# Remodelling an antibody Fv against the mRNA interferase RelE/StbE

The binder covered a surface near the N-terminus of the mRNA interferase RelE/StbE from Bacteroidota. There, a β-strand and neighbouring helices presented hydrophobic side chains among acidic and basic ones.

Target sequence: MEIRINKTFLKELAKIPRGQRKKVETFLFDHLQEYNHLFDIPGLKKLQGYKNYYRLRFGNYRAGIRYENNTIYFERLLHRKDMYKFYP

Starting Fv: VH: QVQLLESGGKLVKPGGSLRLSCAASGFTFGKYHMIWIRQAPGKGLEWISYITQDGGDRIYADSLMGRFTISRDNAKNSLYLQMNSLRTEDTAVYYCARMTKIKTPDREGPLFLLHWGQGTLVTVSS VL: DIVMTQSPLSLPVTPGEPASISCRSSQSLHEDDIDITVEWYLQKPGQSPQLLIYLIDILFSGVPDRFSGSGSGTDFTLKISRVEAEDAGVYYCMQSFQDPFTFGGGTKVEIK

Predicted structure:
């Protein structure tokens, strides 16, 4: 499984509170590469009404994810109140 | 917790050979590219060599002139550097580091080194 | 190979004052609209290097917000808005844009 992270996601990550930022970074840089398949990722949920779109929860924040061609794309990192408005 | 521990650094004479090891723990070693970096006393960091996660590709700095060989044993969670025809300018602290595989959609992405060992000192002197 | 040239080589700074470190590549780190991969590391006395900044301007999570990065093309800069005693050490830029990856020569920041 290939992992790609949009620069937009990384810029959003830099703006969230330090404690949550560390949790997301630890997941991305230390844990994510340990999974072999998309559905092995704990807490991954499919977005209703979309074919290839998923999200992960990090406290009050949500990672917006697209999956296609055996590649996981981290596209957005939004507060839960904004997730339904702006992602996909 | 990710841990990297270099070993094998010692005093050797010019023309000698030495094998360095890096023991890895706290992660699935075979899923990560690994790199050797050295630092001569009072000098800067110098990239030496990296090896892909499966050992399929190995890349070396031109300055080594084929004297060093990087290898790995994923069953033993170990990275190695075989150093031959050692010279006084090879005197340095040698670090192993784990390469982070972060990519952007348009690029193989930034390489950054979050996890380094403590280093092992190699001294080449007559 | 891409050569990364840092200046100054040594930077004595009084605590509370700003610091600026330059890194210049021997060729433009530019290829269409592709992200440029330049990182900054700090090596404190007696320690292994630690990541400060990646992708030119993105702070790693443990790094204080007094640090910032910028640059494009051949010219890249790390700035510290107000230097503290714990910032002492040697700063390295690194390009990971093109194989082989290369470090700058280092800038030693000394607290006066």
């Amino acid at each position: 499984m290939e992992i790609r992270i949009n620069k937009t996601f990384l810029k959003e990550l830099a703006k969230i509170p330090r404690g949550q930022r560390k949790k997301v970074e630890t997941f991305l840089f230390d844990h994510l590469q340990e999974y072999n398949h998309l559905f092995d990722i704990p807490g991954l949920k499919k977005l209703q009404g979309y074919k290839n779109y998923y999200r992960l929860r990090f406290g009050n924040y949500r990672a917006g994810i697209r999956y296609e061609n055996n590649t996981i794309y981290f596209e957005r990192l939004l507060h839960r109140k904004d997730m339904y408005k702006f992602y996909p | 917790q990710v841990q990297l521990l270099e070993s094998g650094g010692k005093l050797v004479k010019p023309g000698g050979s030495l094998r360095l090891s890096c023991a890895a723990s706290g992660f699935t070693f075979g899923k990560y590219h690994m790199i050797w970096i050295r630092q001569a006393p009072g000098k800067g960091l110098e990239w030496i060599s990296y090896i892909t996660q499966d050992g399929g590709d190995r890349i070396y700095a031109d300055s080594l002139m084929g004297r060093f060989t990087i290898s790995r044993d994923n069953a033993k969670n170990s990275l190695y550097l075989q150093m031959n025809s050692l010279r006084t300018e090879d005197t340095a602290v040698y670090y192993c580091a784990r390469m982070t595989k972060i990519k952007t959609p348009d690029r193989e992405g930034p390489l950054f080194l979050l996890h380094w060992g403590q280093g092992t000192l190699v001294t080449v002197s007559s | 190979d891409i050569v990364m040239t840092q200046s100054p080589l040594s930077l004595p700074v009084t605590p509370g004052e700003p610091a600026s470190i330059s890194c210049r590549s021997s060729q433009s780190l530019h290829e269409d609209d592709i992200d440029i991969t330049v990182e900054w590391y700090l090596q404190k006395p007696g320690q292994s290097p630690q990541l400060l900044i990646y992708l030119i301007d993105i702070l790693f999570s443990g790094v204080p917000d007094r640090f910032s990065g910028s640059g494009s093309g051949t010219d890249f800069t790390l700035k510290i808005s107000r230097v503290e005693a714990e910032d002492a050490g040697v700063y390295y830029c690194m390009q990971s844009f093109q194989d082989p990856f290369t470090f700058g020569g280092g800038t030693k920041v000394e607290i006066k």

Residues are numbered sequentially along each chain, not by an antibody numbering scheme. All structures and outcomes here were computed, with no binding measurements behind them. Each step was compared with the baseline, the best design up to that point.

## Step 1: heavy-chain K31V

Due to heavy-chain K31V, the predicted interaction was neither reinforced nor undermined, and the baseline stood. This CDR-H1 lysine had packed on target E34 and hydrogen-bonded to its backbone and to N36. Valine made only a backbone hydrogen bond to target Q33, while heavy-chain T28 gained packing on E34. The lysine's contacts therefore seemed replaceable.

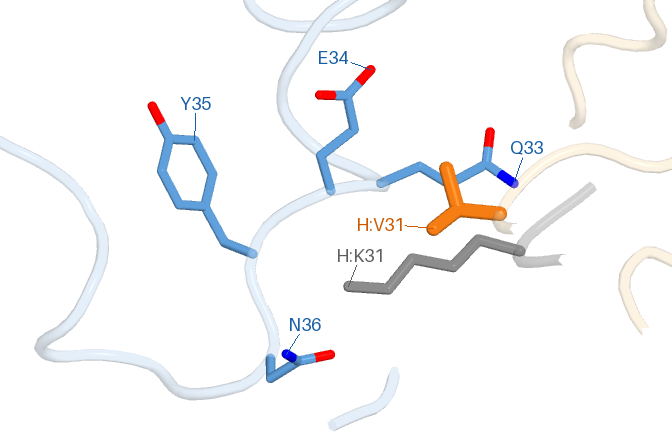
Heavy-chain K31V beside target Q33, E34 and N36, with the old side chain gray, the new one orange and target residues blue. Here and below, any dashes link polar atoms that lie close in one sampled model; the discussion ignores those that don't recur across predictions.

## Step 2: heavy-chain Y32Q and R107W

With heavy-chain Y32Q and R107W, predicted binding went down, and both were dropped. The tyrosine had packed on target Q33 and E34 and hydrogen-bonded to E34; the CDR-H3 arginine had bonded through its backbone to target R4. The variant could not be placed reliably, so losing the aromatic surface was only a possible cause.

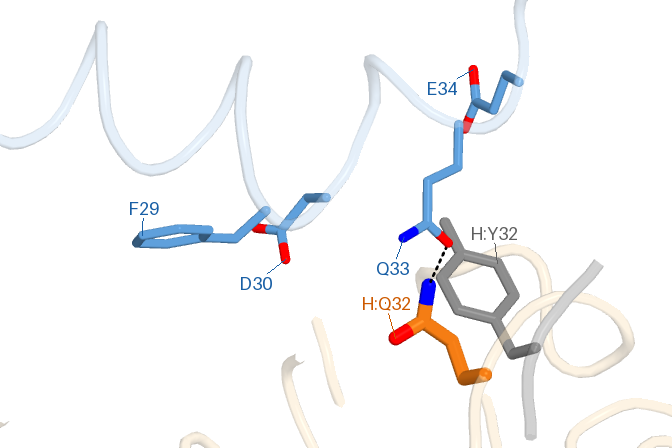
Heavy-chain Y32Q near target F29, D30, Q33 and E34.

## Step 3: heavy-chain K31Q and L114K

Had heavy-chain K31Q and L114K been adopted, the target would be expected to be held more weakly. No dependable binding geometry emerged. Position 31 had tolerated valine, so suspicion fell on CDR-H3 position 114, where a charged side chain replaced a leucine packed against target F29.

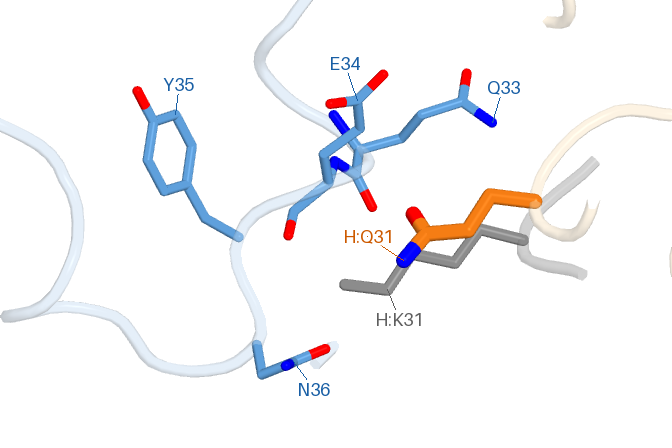
Heavy-chain K31Q near target Q33, E34, Y35 and N36.

## Step 4: heavy-chain T104I and D106N

Due to heavy-chain T104I and D106N, the modelled interaction was reinforced, and both entered the baseline. In CDR-H3, the threonine's backbone hydrogen bond to target R4 gave way to isoleucine packing on target L10. Neither residue at 106 made steady contact, and heavy-chain L114 left target F29. Covering a leucine with another hydrocarbon side chain plausibly helped, although removing the aspartate's charge might also have contributed.

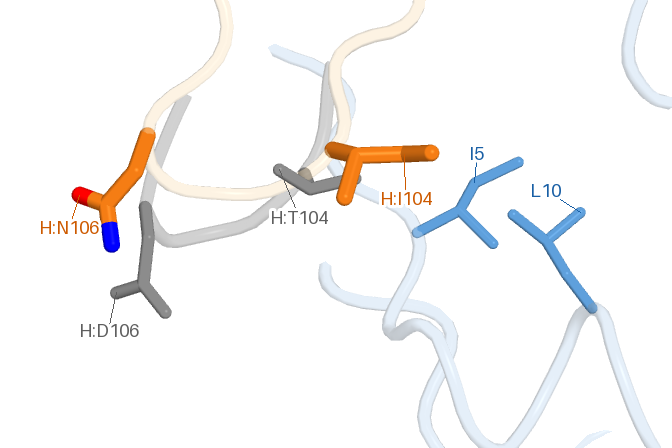
Heavy-chain T104I and D106N with target I5 and L10.

## Step 5: heavy-chain Y32W and I102F, light-chain D35F

With heavy-chain Y32W and I102F and light-chain D35F, computed binding went up, and all were carried forward. Tryptophan preserved the tyrosine's contacts and extended its packing to target D30. Phenylalanine 102 lay on target I3, I5, L28 and F29, as isoleucine had, but missed Q33. In CDR-L1, phenylalanine took over the aspartate's packing on target K7.

Target F29 also gained packing from heavy-chain L114 and light-chain F60, and its backbone accepted a hydrogen bond from heavy-chain T100, while light-chain I58 left target L10. The broad rings may have fitted this surface more snugly, but their separate contributions were unresolved.

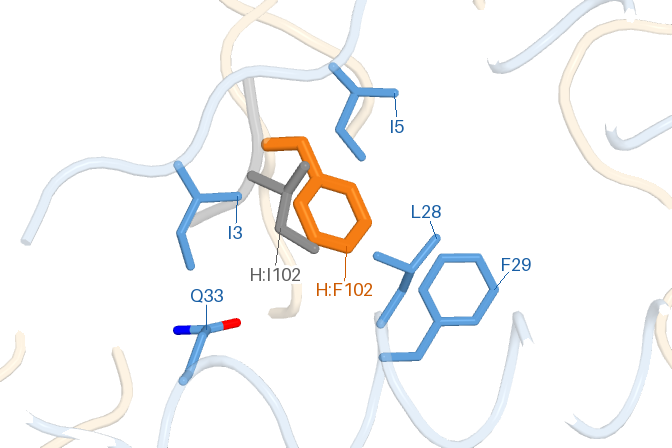
Heavy-chain I102F with target I3, I5, L28, F29 and Q33.

## Step 6: heavy-chain K103R, light-chain F35L and L59Y

Heavy-chain K103R with light-chain F35L and L59Y left the target more weakly held in the prediction, and the set was rejected. Arginine added backbone pairing with target I3 but lost the lysine's salt bridge to E2, while remaining near the like-charged R4. Leucine still packed on target K7. In CDR-L2, tyrosine packed on target R21 in place of a backbone hydrogen bond. Either lost polar contact could have mattered.

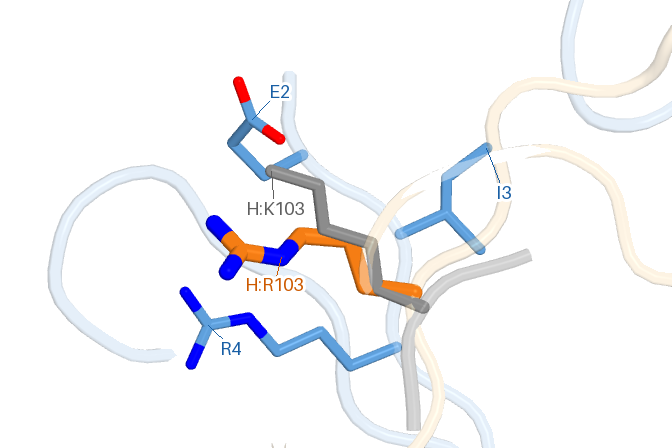
Heavy-chain K103R beside target E2, I3 and R4.

## Step 7: light-chain I34V

Light-chain I34V left the predicted interaction undisturbed and was not retained. This CDR-L1 isoleucine had no steady contact, and valine only grazed target K7, as expected of a peripheral position.

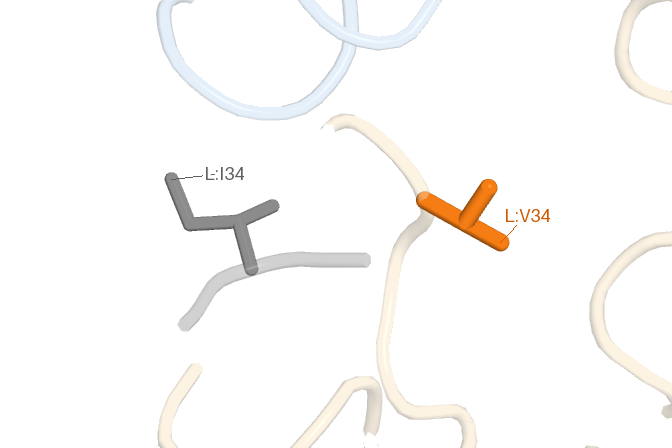
Light-chain I34V, with the old binder laid onto the new pose and no target residue close enough to draw.

## Step 8: heavy-chain T100P, light-chain L59F

With heavy-chain T100P and light-chain L59F, modelled binding went down, so the baseline stayed. Proline, which cannot donate a hydrogen bond, gave up the threonine's bond and packing with target F29 and merely brushed Q33. Phenylalanine lost the backbone bond to target R21, only skimming R18, R21 and E25. Light-chain Y54 shifted from target E25 to L10. New contacts between heavy-chain K101 and target Q33 apparently did not compensate.

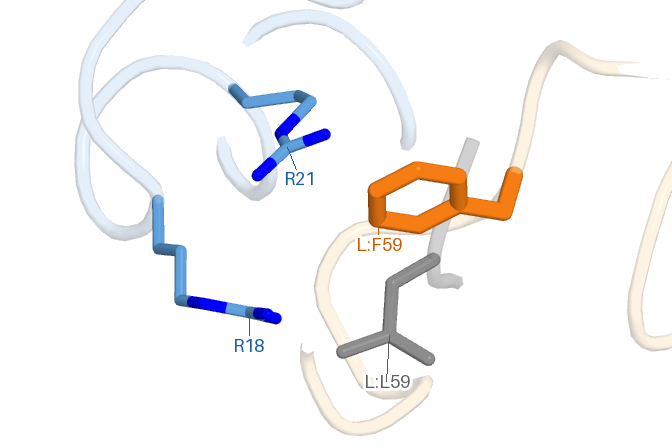
Light-chain L59F near target R18 and R21.

## Step 9: heavy-chain R98G and I104P

Had heavy-chain R98G and I104P been adopted, the predicted hold on the target would have been far weaker. The arginine had formed a salt bridge with target D30, whereas the isoleucine only lightly touched I5 and K7 in this baseline. The variant's placement was uncertain. Glycine removed the charge partner, and either substitution could have distorted CDR-H3.

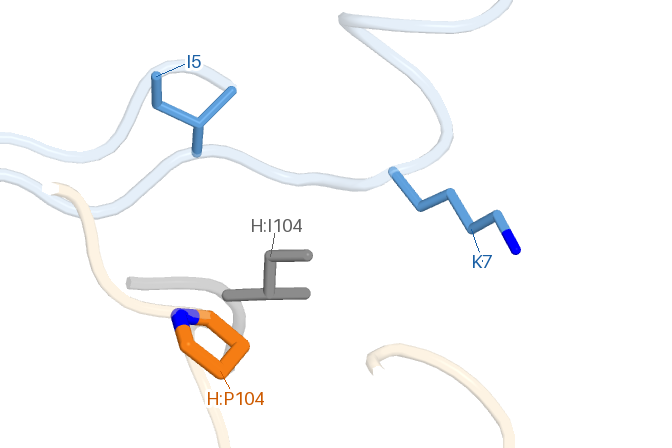
Heavy-chain I104P near target I5 and K7.

## Step 10: light-chain Y54N and F60D

Due to light-chain Y54N and F60D, the computed interaction was severely undermined, and both were discarded. The framework tyrosine and CDR-L2 phenylalanine had packed on target E25 and F29, with the tyrosine also hydrogen-bonding to E25. No trustworthy complex resulted. Stripping away both rings and putting a negative charge near E25 was a likely explanation.

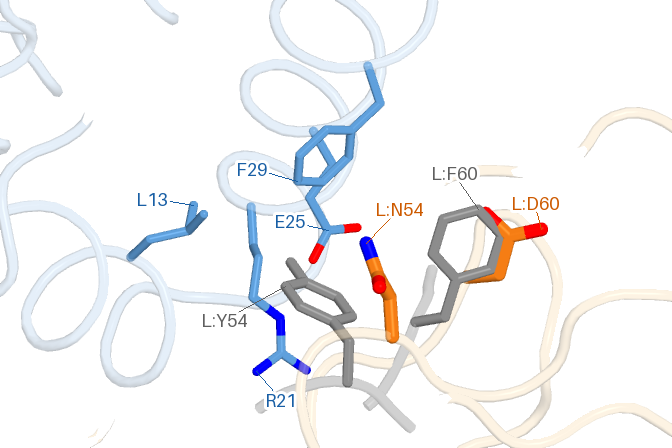
Light-chain Y54N and F60D with target L13, R21, E25 and F29.

## Step 11: heavy-chain F102Y, light-chain I34V and Y54E

With heavy-chain F102Y and light-chain I34V and Y54E, predicted binding fell sharply, and none was kept. The model could not settle on a reliable arrangement. Since I34V alone had been neutral, the likelier causes were a hydroxyl introduced among target I3, I5, L28 and F29, or a glutamate facing target E25.

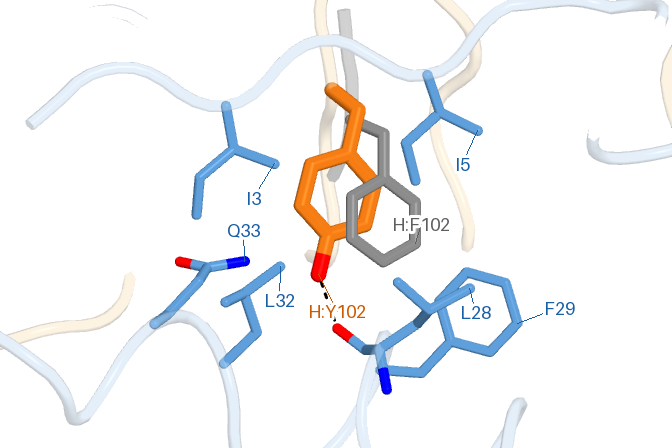
Heavy-chain F102Y among target I3, I5, L28, F29, L32 and Q33.

## Step 12: heavy-chain P105E, light-chain L59Q

Heavy-chain P105E with light-chain L59Q left the target more tightly held in the model, and both joined the baseline. Proline had simply packed on target N6. Glutamate packed on N6 and K7, hydrogen-bonded to the K7 backbone, and paired its own backbone with I5. Replacing proline frees a backbone NH, and a carboxylate suits the exposed amides at the start of a helix, so both features may have helped.

Glutamine kept the backbone bond to target R21 and added a hydrogen bond to R18. Elsewhere, heavy-chain N106 bonded to target R4, and heavy-chain F102 left target L28.

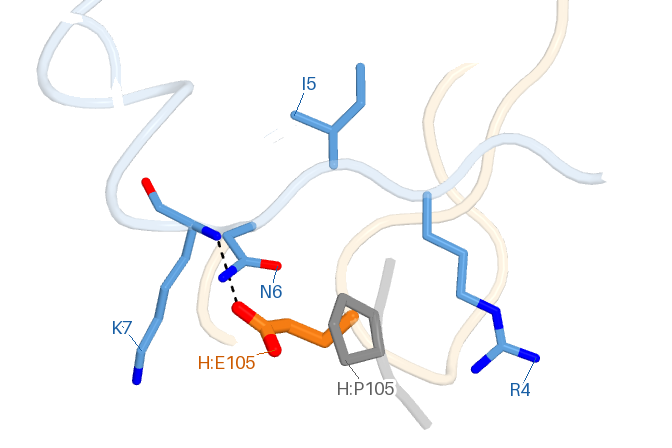
Heavy-chain P105E with target R4, I5, N6 and K7.

## Step 13: light-chain F35Y and S61I

Due to light-chain F35Y and S61I, the predicted interaction was undermined, and the baseline remained. Tyrosine kept the packing on target K7 but lost L10 and K11. In CDR-L2, isoleucine packed more widely, on target R21, K22 and E25, but lacked the serine hydroxyl that had bonded to E25. Light-chain Y54 also stopped packing on target E25 and F29, suggesting that the added bulk disturbed its neighbours.

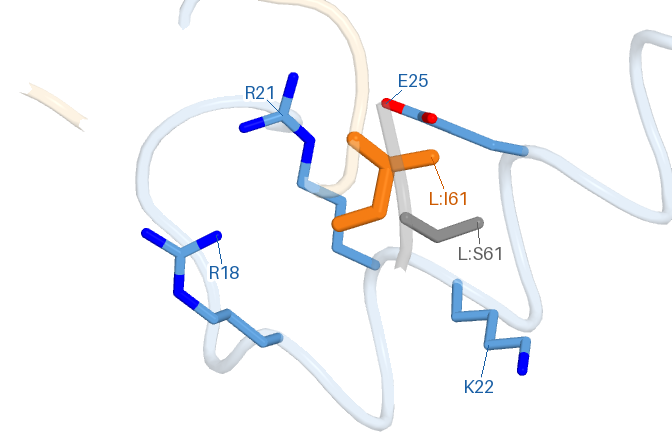
Light-chain S61I with target R18, R21, K22 and E25.

## Step 14: heavy-chain I104T and E105L, light-chain F60W

With heavy-chain I104T and E105L and light-chain F60W, computed binding went down, and all were set aside. Positions 104 and 105 exchanged their contacts with target I5, N6, K7 and L10 for backbone bonds to R4. Heavy-chain T100 and N106 also lost their bonds to target F29 and R4, respectively. Tryptophan added packing on F29 to that on target E25, apparently too little to offset the changes in CDR-H3.

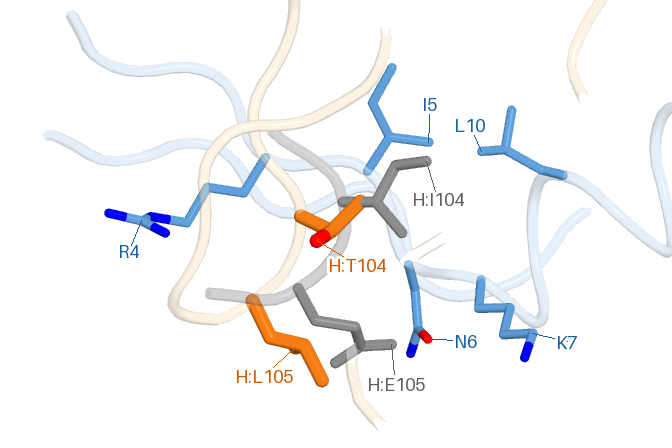
Heavy-chain E105L and I104T with target R4, I5, N6, K7 and L10.

## Step 15: heavy-chain T28H, W32Y and L114S

Had heavy-chain T28H, W32Y and L114S been adopted, the target would be expected to be held far more weakly. The CDR-H1 threonine had hydrogen-bonded to target E34, the tryptophan had covered D30, Q33 and E34, and the leucine had packed on F29. Reduced nonpolar coverage may have been responsible, but without a credible structure the cause stayed open.

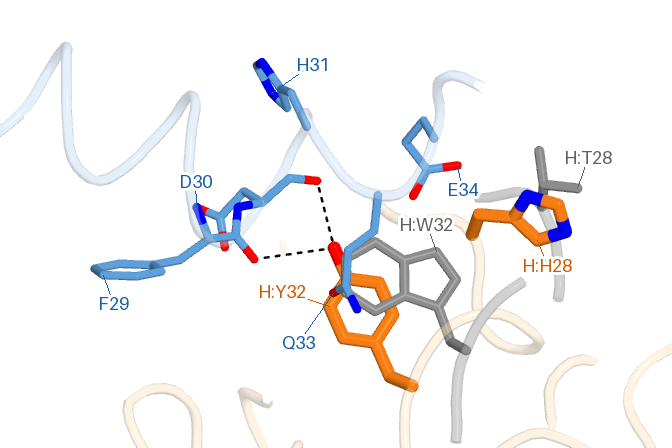
Heavy-chain W32Y and T28H near target F29, D30, Q33 and E34.

## Step 16: heavy-chain F112L

Due to heavy-chain F112L, the modelled interaction was reinforced, and the leucine entered the baseline. Both side chains at this CDR-H3 position packed on target F29. Heavy-chain K103 gained backbone pairing with target I3, while light-chain F35 left target K11 and light-chain Q59 lost its bond to target R21. The smaller residue may have let the loop settle, though the contacts did not clearly explain the gain.

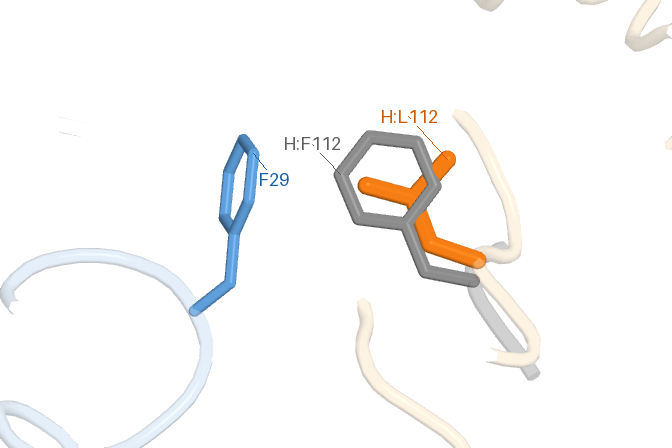
Heavy-chain F112L beside target F29.

## Step 17: heavy-chain W32N and E105Q

With heavy-chain W32N and E105Q, predicted binding dropped steeply, and neither was retained. Asparagine offered a hydrogen bond to target Q33 in place of the tryptophan's packing and its bond to E34. Glutamine kept the backbone pairing with target I5 but lost the N6 and K7 contacts. Light-chain Y54 lost its bond to target E25, and a new salt bridge from heavy-chain R98 to target E34 did not rescue the design. The ring, the carboxylate or both seemed important.

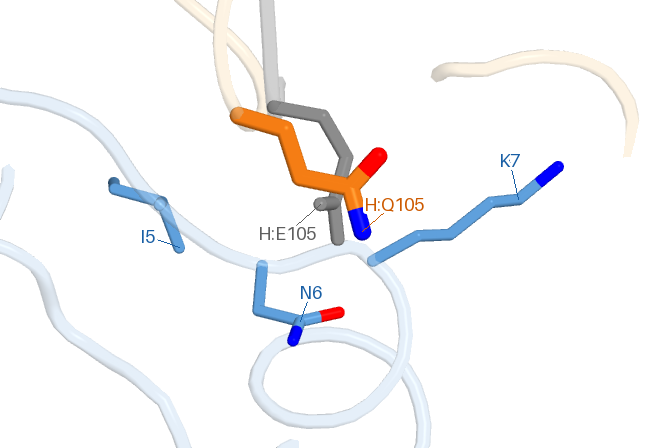
Heavy-chain E105Q with target I5, N6 and K7.

## Step 18: heavy-chain T28L and M99A, light-chain F60L

Heavy-chain T28L and M99A with light-chain F60L left the target held about equally tightly in the prediction, so the baseline stood. Leucine 28 kept the backbone bond to target E34 and substituted packing for the side-chain bond. Alanine grazed target Q33, where methionine had made no steady contact. Leucine 60 only brushed target E25 and F29, and light-chain Y54 lost its hydrogen bond to E25. These contacts appeared dispensable in this combination.

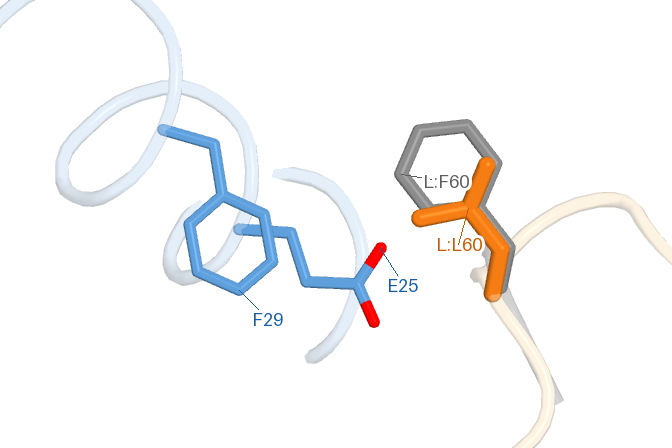
Light-chain F60L near target E25 and F29.

## The resulting design

The best design came from step 16 and carried heavy-chain Y32W, I102F, T104I, P105E, D106N and F112L, with light-chain D35F and L59Q. It was predicted to bind far better than the starting Fv, through a confidently modelled interface.

Final Fv: VH: QVQLLESGGKLVKPGGSLRLSCAASGFTFGKWHMIWIRQAPGKGLEWISYITQDGGDRIYADSLMGRFTISRDNAKNSLYLQMNSLRTEDTAVYYCARMTKFKIENREGPLLLLHWGQGTLVTVSS VL: DIVMTQSPLSLPVTPGEPASISCRSSQSLHEDDIFITVEWYLQKPGQSPQLLIYLIDIQFSGVPDRFSGSGSGTDFTLKISRVEAEDAGVYYCMQSFQDPFTFGGGTKVEIK

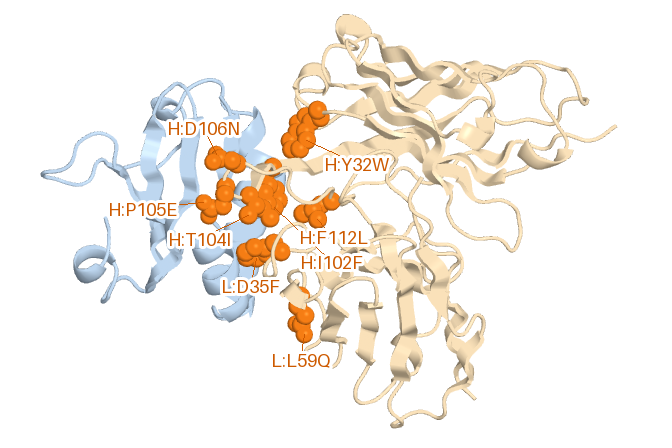
The final complex, with the target pale blue, the binder pale orange and side chains that differ from the start as orange spheres.

## What the predictions favored

The predictions favored nonpolar coverage of target I5, L10 and F29, supplied by heavy-chain F102, I104, L112 and L114 and light-chain F35 and Y54. Larger was not always better: leucine outperformed phenylalanine at heavy-chain 112, the only gain traced to a single substitution.

Around this patch, they favored backbone pairing with the target's strand through heavy-chain K103 and E105, with the glutamate also engaging the K7 backbone. Target E2 and D30 were met by the positive charges of heavy-chain K103 and R98, target E25 by the hydroxyls of light-chain Y54 and S61, and target D30 to E34 by the broad ring of heavy-chain W32. Heavy-chain 28 and 31 and light-chain 34 and 60 tolerated some aliphatic replacements.

Disfavored designs placed acidic residues near target E25, small polar residues at heavy-chain 32, polar residues at heavy-chain 102 or 114, prolines at heavy-chain 100 or 104, or aromatic rings at light-chain 59. Each of these came with other substitutions, so they are cautions rather than isolated effects.